# Reading a nanobody interface on a phosphopantetheinyl transferase

Our target is a 4'-phosphopantetheinyl transferase domain-containing protein from Eubacteriales, possibly just one domain of it: MKVLLVTSSLSNRSSHTLLRQGAGVYLGKDPVTEPLAFGQWGKPYFPAFPQLHFSITHSGDTWMCAFGDAPLGLDYQVSRSCRKEALSRRFFHPLEQEYLKTHPDAFFPLWSAKESYIKYTGRGLSQGLPTFSLVDEKGAFPCFSGLHLSLLPAPLGHGLCLCTPQAVSQLAYFTLPGADGGKD

Our starting binder is this nanobody: QVQLVESGGGLVQAGGSLRLSCAASGFTSSIYRMGWYRQAPGKEREFVAAIGVFPDITYYADSVKGRFTISRDNAKNTVYLQMNSLKPEDTAVYYCAVRVVTSSSTRGSYTYWGQGTQVTVSS

In silico complex, binder last:
């Protein structure tokens, strides 16, 4: 499938304003003005564009959205000081916990991968994280049946992951202007 | 500093072919749509073809479908229009157009126009 990754700074703008601009870019139109609706579990979609799928992620002032023609999930995890062992016991599957003992730099990559899957499902429920493993019995990561997990380029120790039902055949990047960059 | 440099226009006999090119330079914002419009004398400017961020997502006016093919080279920031089976009715000034996102406009986008290239199809 084709995926467009749109990035911008929030800069006190709403996520939905950036979403509407990014959707316009993906469709080759002006920013989308048609109304949003929400699924049973609160995942936003545009009823006027039923083939338009997206997943939003942000951390601090960084905003990102993936757009495609099938359901997908995107998650960005900024590397930060935290109690990784305690968080790993709480949120990760036993196979993943074993993997992290020998791959400590994979903590946020793994977290972003698990969250990208949850976002792909559209349920938005993080309590499901320990119930599945992205590490197999042989210690391979990422490994998940019937899905494609793409670890995208990110700063060392950060995680950026895209979950798709099909292999990504083309990944395009687009940067939206910041709040000041569009003033002429 | 932004420039749109059009080339490939000229005189051709009906049934002939031309290839238009438009190179975009000096843009600080990413271009998400590139296209061609045309204007015949005494008529309003009309849409011909456009291409989005993916090279296989294209749009055509009904009058040119099956005869014209739009393409883009992202590395060169250049859009092309292959015009086949040309008719006298295709005679016009052809304008390159590129669209960028802007936060300064109520529409949220802005279109830059080239100066145009003349295409003349003789019978």
């Amino acid at each position: 499938m084709k995926v467009l990754l749109v990035t911008s700074s929030l800069s006190n703008r709403s996520s939905h304003t950036l979403l509407r601009q990014g959707a316009g870019v993906y469709l080759g139109k002006d920013p989308v003005t048609e109304p949003l609706a929400f699924g049973q579990w609160g995942k936003p979609y545009f009823p006027a564009f039923p083939q338009l799928h997206f997943s939003i992620t942000h951390s601090g002032d960084t905003w990102m959205c993936a757009f495609g023609d099938a359901p997908l999930g995107l998650d960005y995890q900024v590397s930060r000081s935290c109690r990784k062992e305690a968080l790993s016991r709480r949120f990760f599957h036993p196979l993943e916990q074993e993997y992290l003992k020998t791959h400590p730099d994979a903590f946020f990559p793994l977290w972003s991968a698990k969250e990208s899957y949850i976002k792909y499902t559209g349920r938005g429920l993080s309590q499901g994280l320990p119930t599945f493993s992205l590490v197999d019995e042989k210690g391979a990561f990422p490994c998940f049946s019937g899905l494609h997990l793409s670890l995208l380029p990110a700063p060392l120790g950060h995680g950026l992951c895209l979950c798709t039902p099909q292999a990504v055949s083309q990944l395009a990047y687009f940067t939206l202007p910041g709040a000041d960059g569009g003033k002429d | 500093q932004v420039q749109l440099v059009e080339s490939g226009g000229g005189l051709v006999q009906a049934g002939g072919s031309l290839r238009l090119s438009c190179a975009a330079s000096g843009f600080t914002s990413s271009i998400y749509r590139m296209g061609w419009y045309r204007q015949a004398p005494g008529k309003e400017r009309e849409f011909v073809a456009a291409i989005g961020v993916f090279p296989d997502i294209t749009y055509y006016a009904d009058s040119v479908k099956g005869r014209f093919t739009i393409s883009r080279d992202n590395a060169k920031n250049t859009v092309y229009l292959q015009m086949n089976s040309l008719k006298p009715e295709d005679t016009a000034v052809y304008y390159c157009a590129v669209r960028v996102v802007t936060s300064s406009s109520t529409r949220g986008s802005y279109t830059y126009w080239g100066q145009g290239t003349q295409v003349t199809v003789s019978s």

The site brings together target strands around Leu4 and Phe174, a helix end at Val25 to Leu27, the loop that follows it, and the tail beyond Leu176. Nanobody residues are numbered straight along the chain, without an antibody scheme. Every structure and outcome here comes from computer prediction, and nothing has been measured at the bench.

We compare each mutant with the template, meaning the best design so far. Mutations are always in the nanobody, and I'll label the target's residues as such.

## CDR1 and CDR2 at the strands and helix

We begin with Ser30 to Val, Tyr32 to Arg, Phe54 to Ala and Pro55 to Tyr. Ser30 rests on target Phe174, while Tyr32 lies against target Val25, Gly28, Lys29 and Phe174. Phe54 covers target Lys2, Val3, Leu4, Tyr26, Gln170 and Ala172, and Pro55 grazes that glutamine. Predicted binding is far weaker, with no reliable placement of the nanobody. Losing both aromatic rings is a plausible cause, though we can't divide the blame.

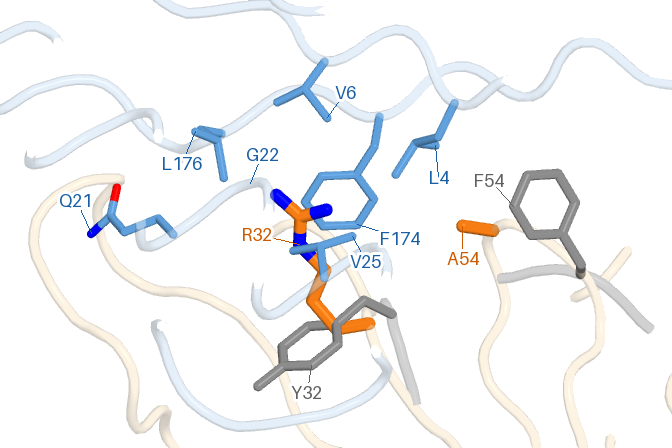
Tyr32 to Arg and Phe54 to Ala, laid onto the template's pose near target Leu4, Val25 and Phe174, with old side chains gray, new ones orange and the target blue. These views use one predicted model apiece and draw its polar contacts as dashes; the text goes by what most predictions agree on, which may be fewer bonds.

Now take Phe54 to Ile with Arg107 to Asn. Phe54 fills the patch we just saw, and Arg107 forms a salt bridge with target Asp30. This mutant ranks far worse and finds no dependable pose. Either the missing ring or the missing charge could be responsible.

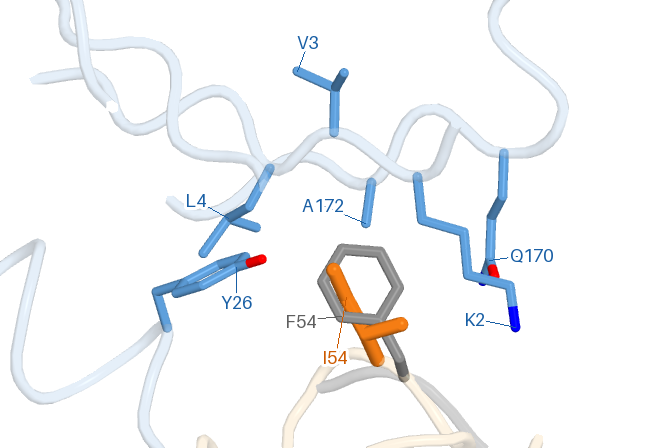
Phe54 to Ile beside target Lys2, Leu4, Tyr26 and Ala172.

Next is Ile57 to Tyr, at a position with no lasting contact. The mutation is predicted to strengthen binding, and it enters the template. The tyrosine lies against target Tyr26 and hydrogen-bonds to it, so its longer reach and hydroxyl probably put an idle position to work.

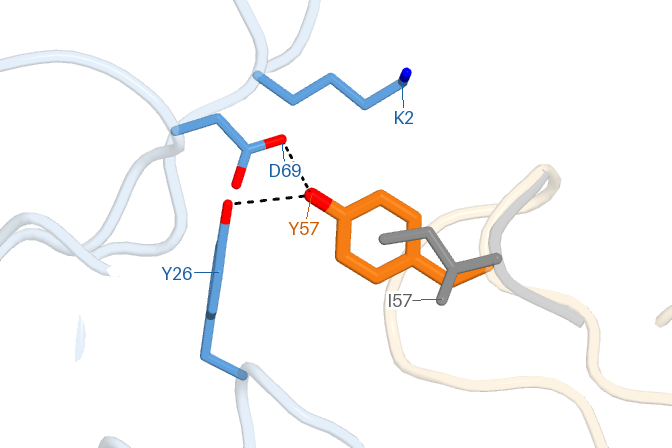
Ile57 to Tyr near target Lys2, Tyr26 and Asp69.

What about Phe54 to Leu alone, in the patch between target Leu4 and Tyr26? It is predicted to be severely damaging, and the pose becomes uncertain. Leucine is hydrophobic too, so I infer that this surface needs the size and flat shape of the phenyl ring.

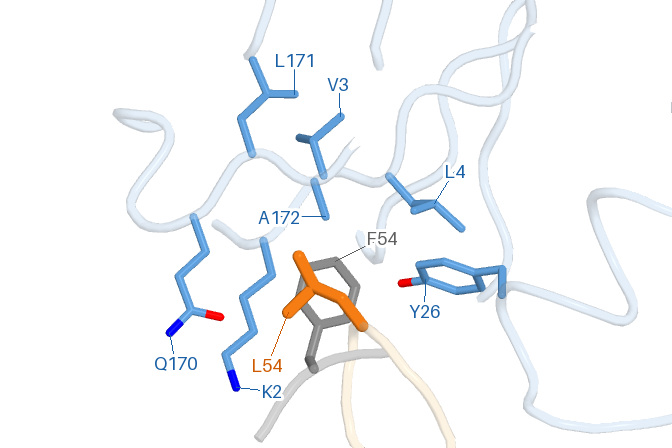
Phe54 to Leu among target Val3, Leu4, Tyr26 and Ala172.

Here we pair Ser30 to Arg with Val53 to Trp. The old side chains touch target Phe174 and Leu4, respectively. Predicted binding is stronger, and both mutations go forward. Arg30 stays against target Phe174, while Trp53 spreads over target Leu4, Ala172, Tyr173 and Phe174. The extra burial may outweigh losses elsewhere, including the salt bridge from Asp56 to target Lys2, but neither mutation is tested alone.

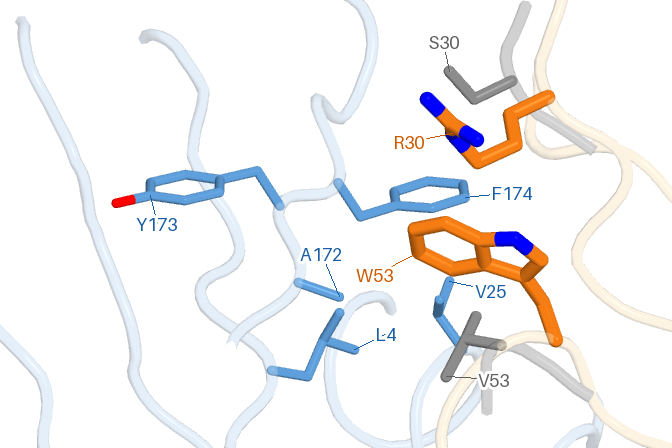
Val53 to Trp and Ser30 to Arg near target Leu4, Ala172, Tyr173 and Phe174.

Our next mutant combines Tyr32 to Phe, Gly52 to Ser, Pro55 to Gly and Thr102 to Gly. Besides its packing, Tyr32 hydrogen-bonds to the backbone of target Lys29. Gly52 brushes target Gly28, Pro55 leans on target Tyr26, and Thr102 skims target Gln21 and Pro177. It ranks far better and becomes the template.

The pose shifts. Phe32 keeps target Val25, Gly28 and Phe174 but lets go of Lys29, while Ser52 and the new glycines touch little or nothing. Arg30 gains a hydrogen bond to the backbone of target Tyr173, and Asp56 recovers its salt bridge. In exchange, Trp53 leaves target Leu4 and Tyr173, and Tyr57 loses its hydrogen bond to target Tyr26. Perhaps the loops settle more comfortably, but no single mutation can claim the gain.

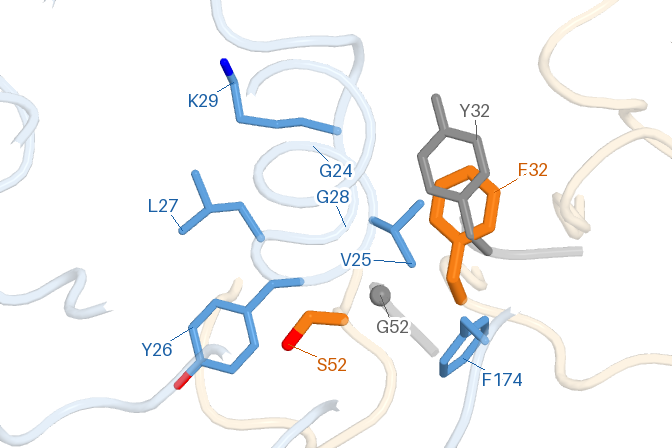
Tyr32 to Phe and Gly52 to Ser beside target Val25, Gly28, Lys29 and Phe174.

## Around the rim: target Phe174, Asp69 and the tail

Consider Arg30 to Ile, Ser103 to Gly, Ser104 to Tyr and Ser105 to Ile. Arg30 holds target Tyr173 and Phe174. Ser103 and Ser104 skim the target's tail, and Ser105 sits against target Ala179, bonding to its backbone. Predicted binding is much weaker. Ile30 still meets target Phe174, but both backbone hydrogen bonds go, the mutated CDR3 residues lose steady contact, and Trp53 slips off target Ala172 and Phe174. The damage seems to spread beyond the mutated positions.

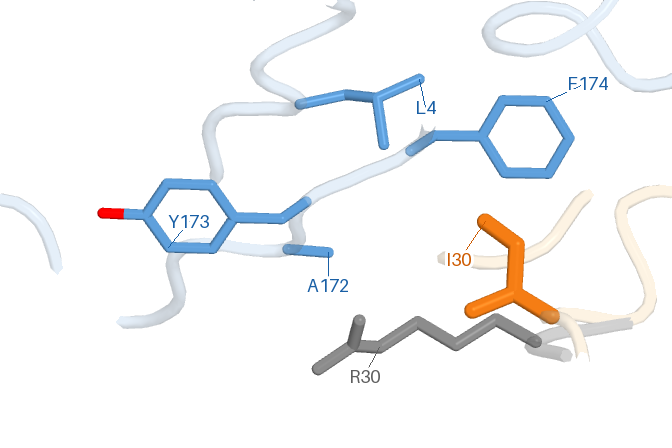
Arg30 to Ile beside target Tyr173 and Phe174.

Then come Arg30 to Phe, Arg33 to Gln, Tyr57 to Asn and Arg99 to Ser. Arg30 and Arg33 bond to the backbone at target Tyr173 and Gly28, respectively, and Arg99 pairs with target Asp30. In this template, Tyr57 contacts target Tyr26 and Leu27 and hydrogen-bonds to target Asp69. The combination ranks far worse, without a trustworthy pose. It probably removes too many polar anchors at once.

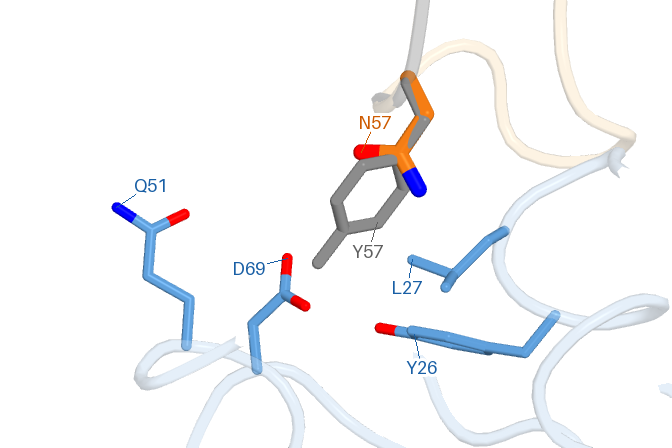
Tyr57 to Asn, laid onto the template's pose near target Tyr26, Leu27 and Asp69.

We turn to Phe32 to Ile, Arg33 to Thr, Phe54 to Tyr and Ser104 to Thr. The first two flank target Gly28, Phe54 occupies its patch by target Leu4, and Ser104 grazes the tail. Together they are predicted to weaken binding greatly, and no placement is convincing. Short, branched side chains may fail to reach the helix end, or the added hydroxyl may crowd the patch.

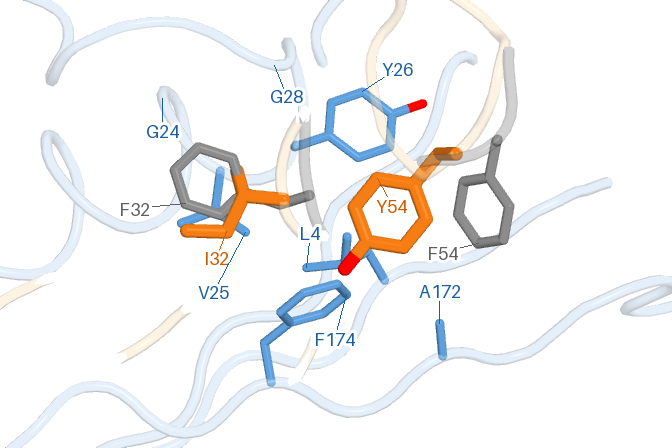
Phe54 to Tyr and Phe32 to Ile, laid onto the template's pose near target Leu4, Val25, Tyr26 and Phe174.

Now we isolate Ser104 to Thr, where the serine brushes target Pro177 and Gly181. It is predicted to be tolerated, ranking about the same, and we keep the template. Threonine just reaches the proline, so this position seems peripheral, and the previous loss likely came from the other mutations.

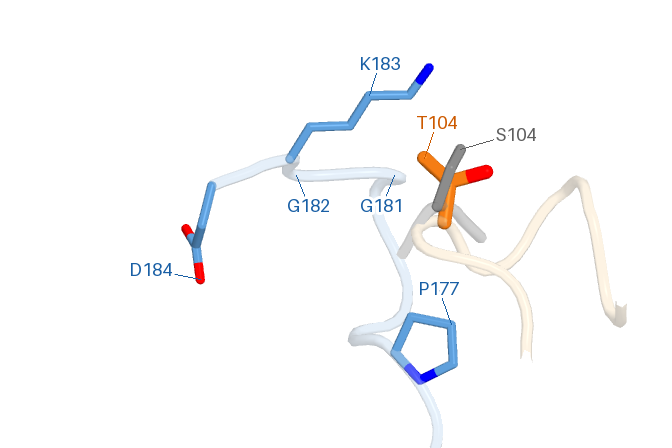
Ser104 to Thr near target Pro177 and Gly181.

## The helix end and its loop

This mutant restores starting residues through Arg30 to Ser, Phe32 to Tyr, Ser52 to Gly and Tyr57 to Ile. Arg30 and Phe32 share target Phe174, Ser52 skims the helix end, and Tyr57 spans target Tyr26, Leu27 and Asp69. Predicted binding is far weaker, and the pose is unresolved. These residues gave a defined interface at the start, so their value may depend on their neighbors.

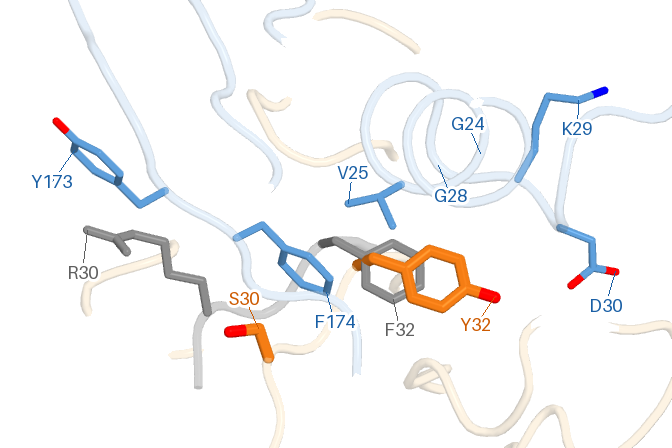
Phe32 to Tyr and Arg30 to Ser near target Val25, Gly28, Tyr173 and Phe174.

Next, Tyr59 to Arg replaces a residue that lies against target Leu27 and hydrogen-bonds to its backbone. The mutant ranks worse. Arg59 makes no lasting contact, Arg33 loses its bond to target Gly28, and Ser105 no longer rests on target Ala179. A rigid ring tipped with a hydroxyl apparently suits this spot better than a flexible, charged chain.

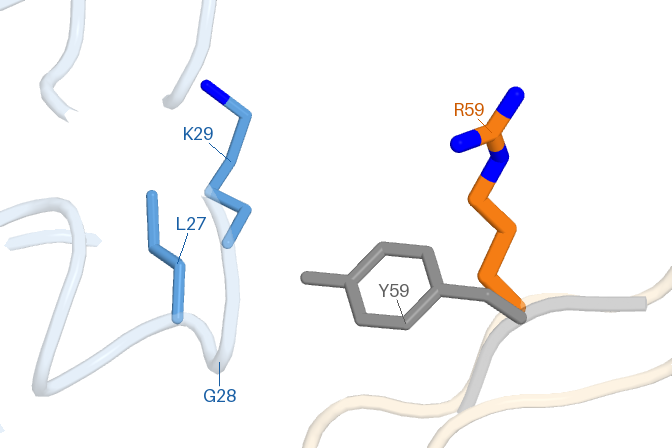
Tyr59 to Arg near target Leu27, Gly28 and Lys29.

## CDR3 along the tail

Ser105 to Lys changes the residue that bonds to the backbone of target Ala179. Predicted binding is essentially unchanged, and the template stays. Lysine makes no steady contact, which suggests that the serine's hydrogen bond is worth little.

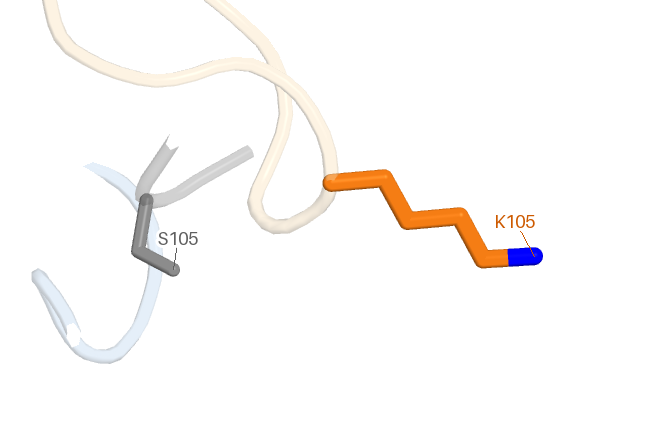
Ser105 to Lys, with the old binder laid onto the new pose and no target residue close enough to draw.

We also try Ser104 to Thr with Ser105 to Gly, replacing the serines near target Pro177 and Ala179. The pair is predicted to be neutral and is not carried forward. Thr104 loses contact, and Gly105 only brushes target Asp180 and Gly181. The tail may be too flexible to offer much grip.

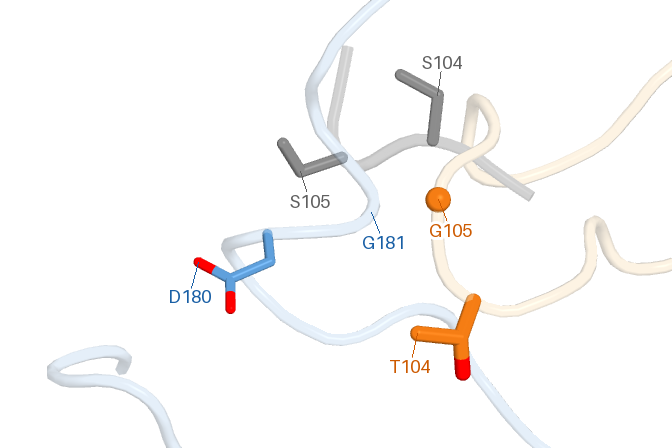
Ser105 to Gly and Ser104 to Thr near target Asp180 and Gly181, with the old binder laid onto the new pose.

## The aromatic positions and their neighbors

Take Phe32 to Asn with Ser105 to Pro. Phe32 bridges target Val25, Gly28 and Phe174, while Ser105 meets target Ala179. This ranks far worse. Pro105 still touches the alanine, but Asn32 retains only the valine, and Arg30 and Arg33 lose their bonds to the target backbone. Since position 105 accepts other changes, I suspect the lost ring, although proline could also distort CDR3.

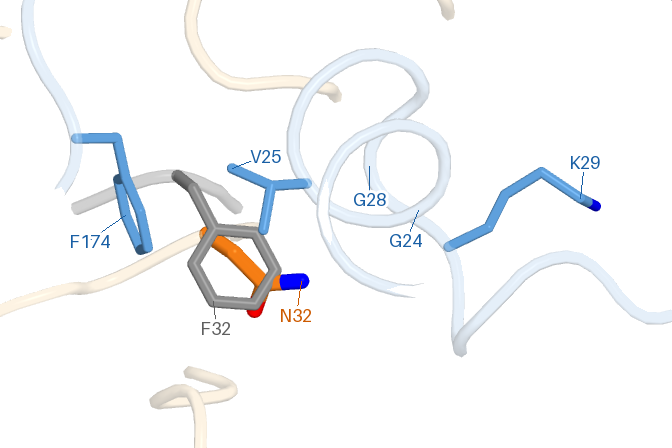
Phe32 to Asn near target Val25, Gly28 and Phe174.

Here are Phe54 to Tyr, Asp56 to Ser, Ser103 to Asp and Ser104 to Thr. Phe54 sits in its patch, Asp56 pairs with target Lys2 while lying near the like-charged target Asp69, and both serines skim the tail. The set is predicted to be very damaging, leaving no credible pose. Tyr54 is again a suspect, but so are the lost salt bridge and the new negative charge.

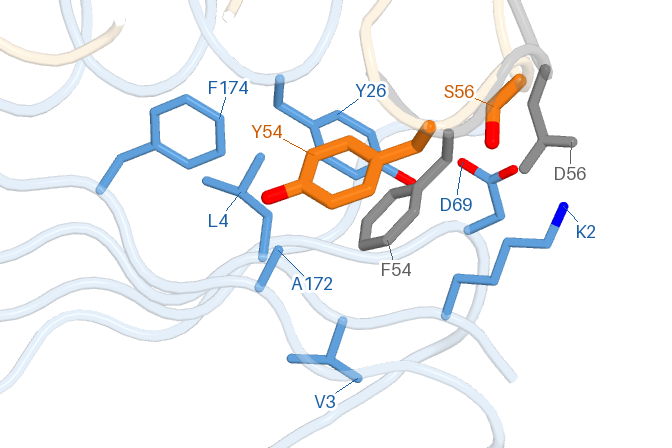
Phe54 to Tyr and Asp56 to Ser, laid onto the template's pose near target Lys2, Leu4, Tyr26 and Asp69.

Now we combine Phe32 to Tyr with Arg99 to Tyr. Phe32 lies between target Gly28 and Phe174, and Arg99 forms a salt bridge with target Asp30. Predicted binding is much weaker. Tyr32 keeps target Val25 and Phe174 but leaves Gly28, Tyr99 finds no steady partner, and Tyr57 and Tyr59 lose some packing. The broken charge pair is a reasonable explanation, though the hydroxyl at position 32 may also fit this pose poorly.

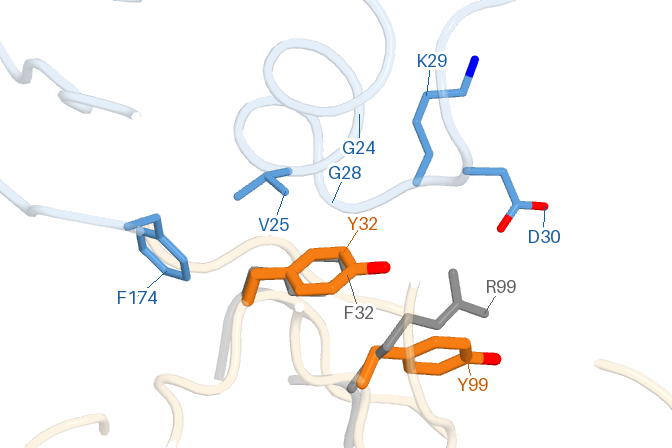
Phe32 to Tyr and Arg99 to Tyr near target Val25, Gly28, Asp30 and Phe174.

## The whole interface

The best design carries Arg30, Phe32, Ser52, Trp53, Gly55, Tyr57 and Gly102. It ranks far better than the start, and its interface is predicted with confidence.

Here is its sequence: QVQLVESGGGLVQAGGSLRLSCAASGFTSRIFRMGWYRQAPGKEREFVAAISWFGDYTYYADSVKGRFTISRDNAKNTVYLQMNSLKPEDTAVYYCAVRVVGSSSTRGSYTYWGQGTQVTVSS

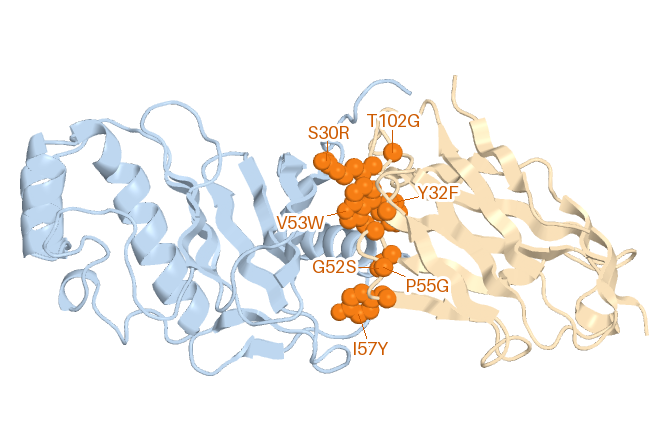
The final complex, with the target pale blue, the binder pale orange and side chains that differ from the start as orange spheres.

So what does this target want? The predictions favor an aromatic center: Phe54 between target Leu4 and Tyr26, Phe32 across target Val25 and Phe174, and Trp53 over target Ala172 and Phe174. They also favor tyrosines at 57 and 59, which combine packing at the helix end with hydrogen bonds. The evidence is cleanest for positions 54, 57 and 59, each tested alone.

Around that center, the favored design has Arg30 and Arg33 bonding to the target backbone, Asp56 paired with target Lys2, and Arg99 paired with target Asp30, though their support comes only from combined mutations. Positions 104 and 105 allow some variation, with no predicted gain. The predictions argue against replacing Phe54, even with leucine, against arginine at 59, and against combinations that strip away the ring at 32 or the surrounding polar anchors.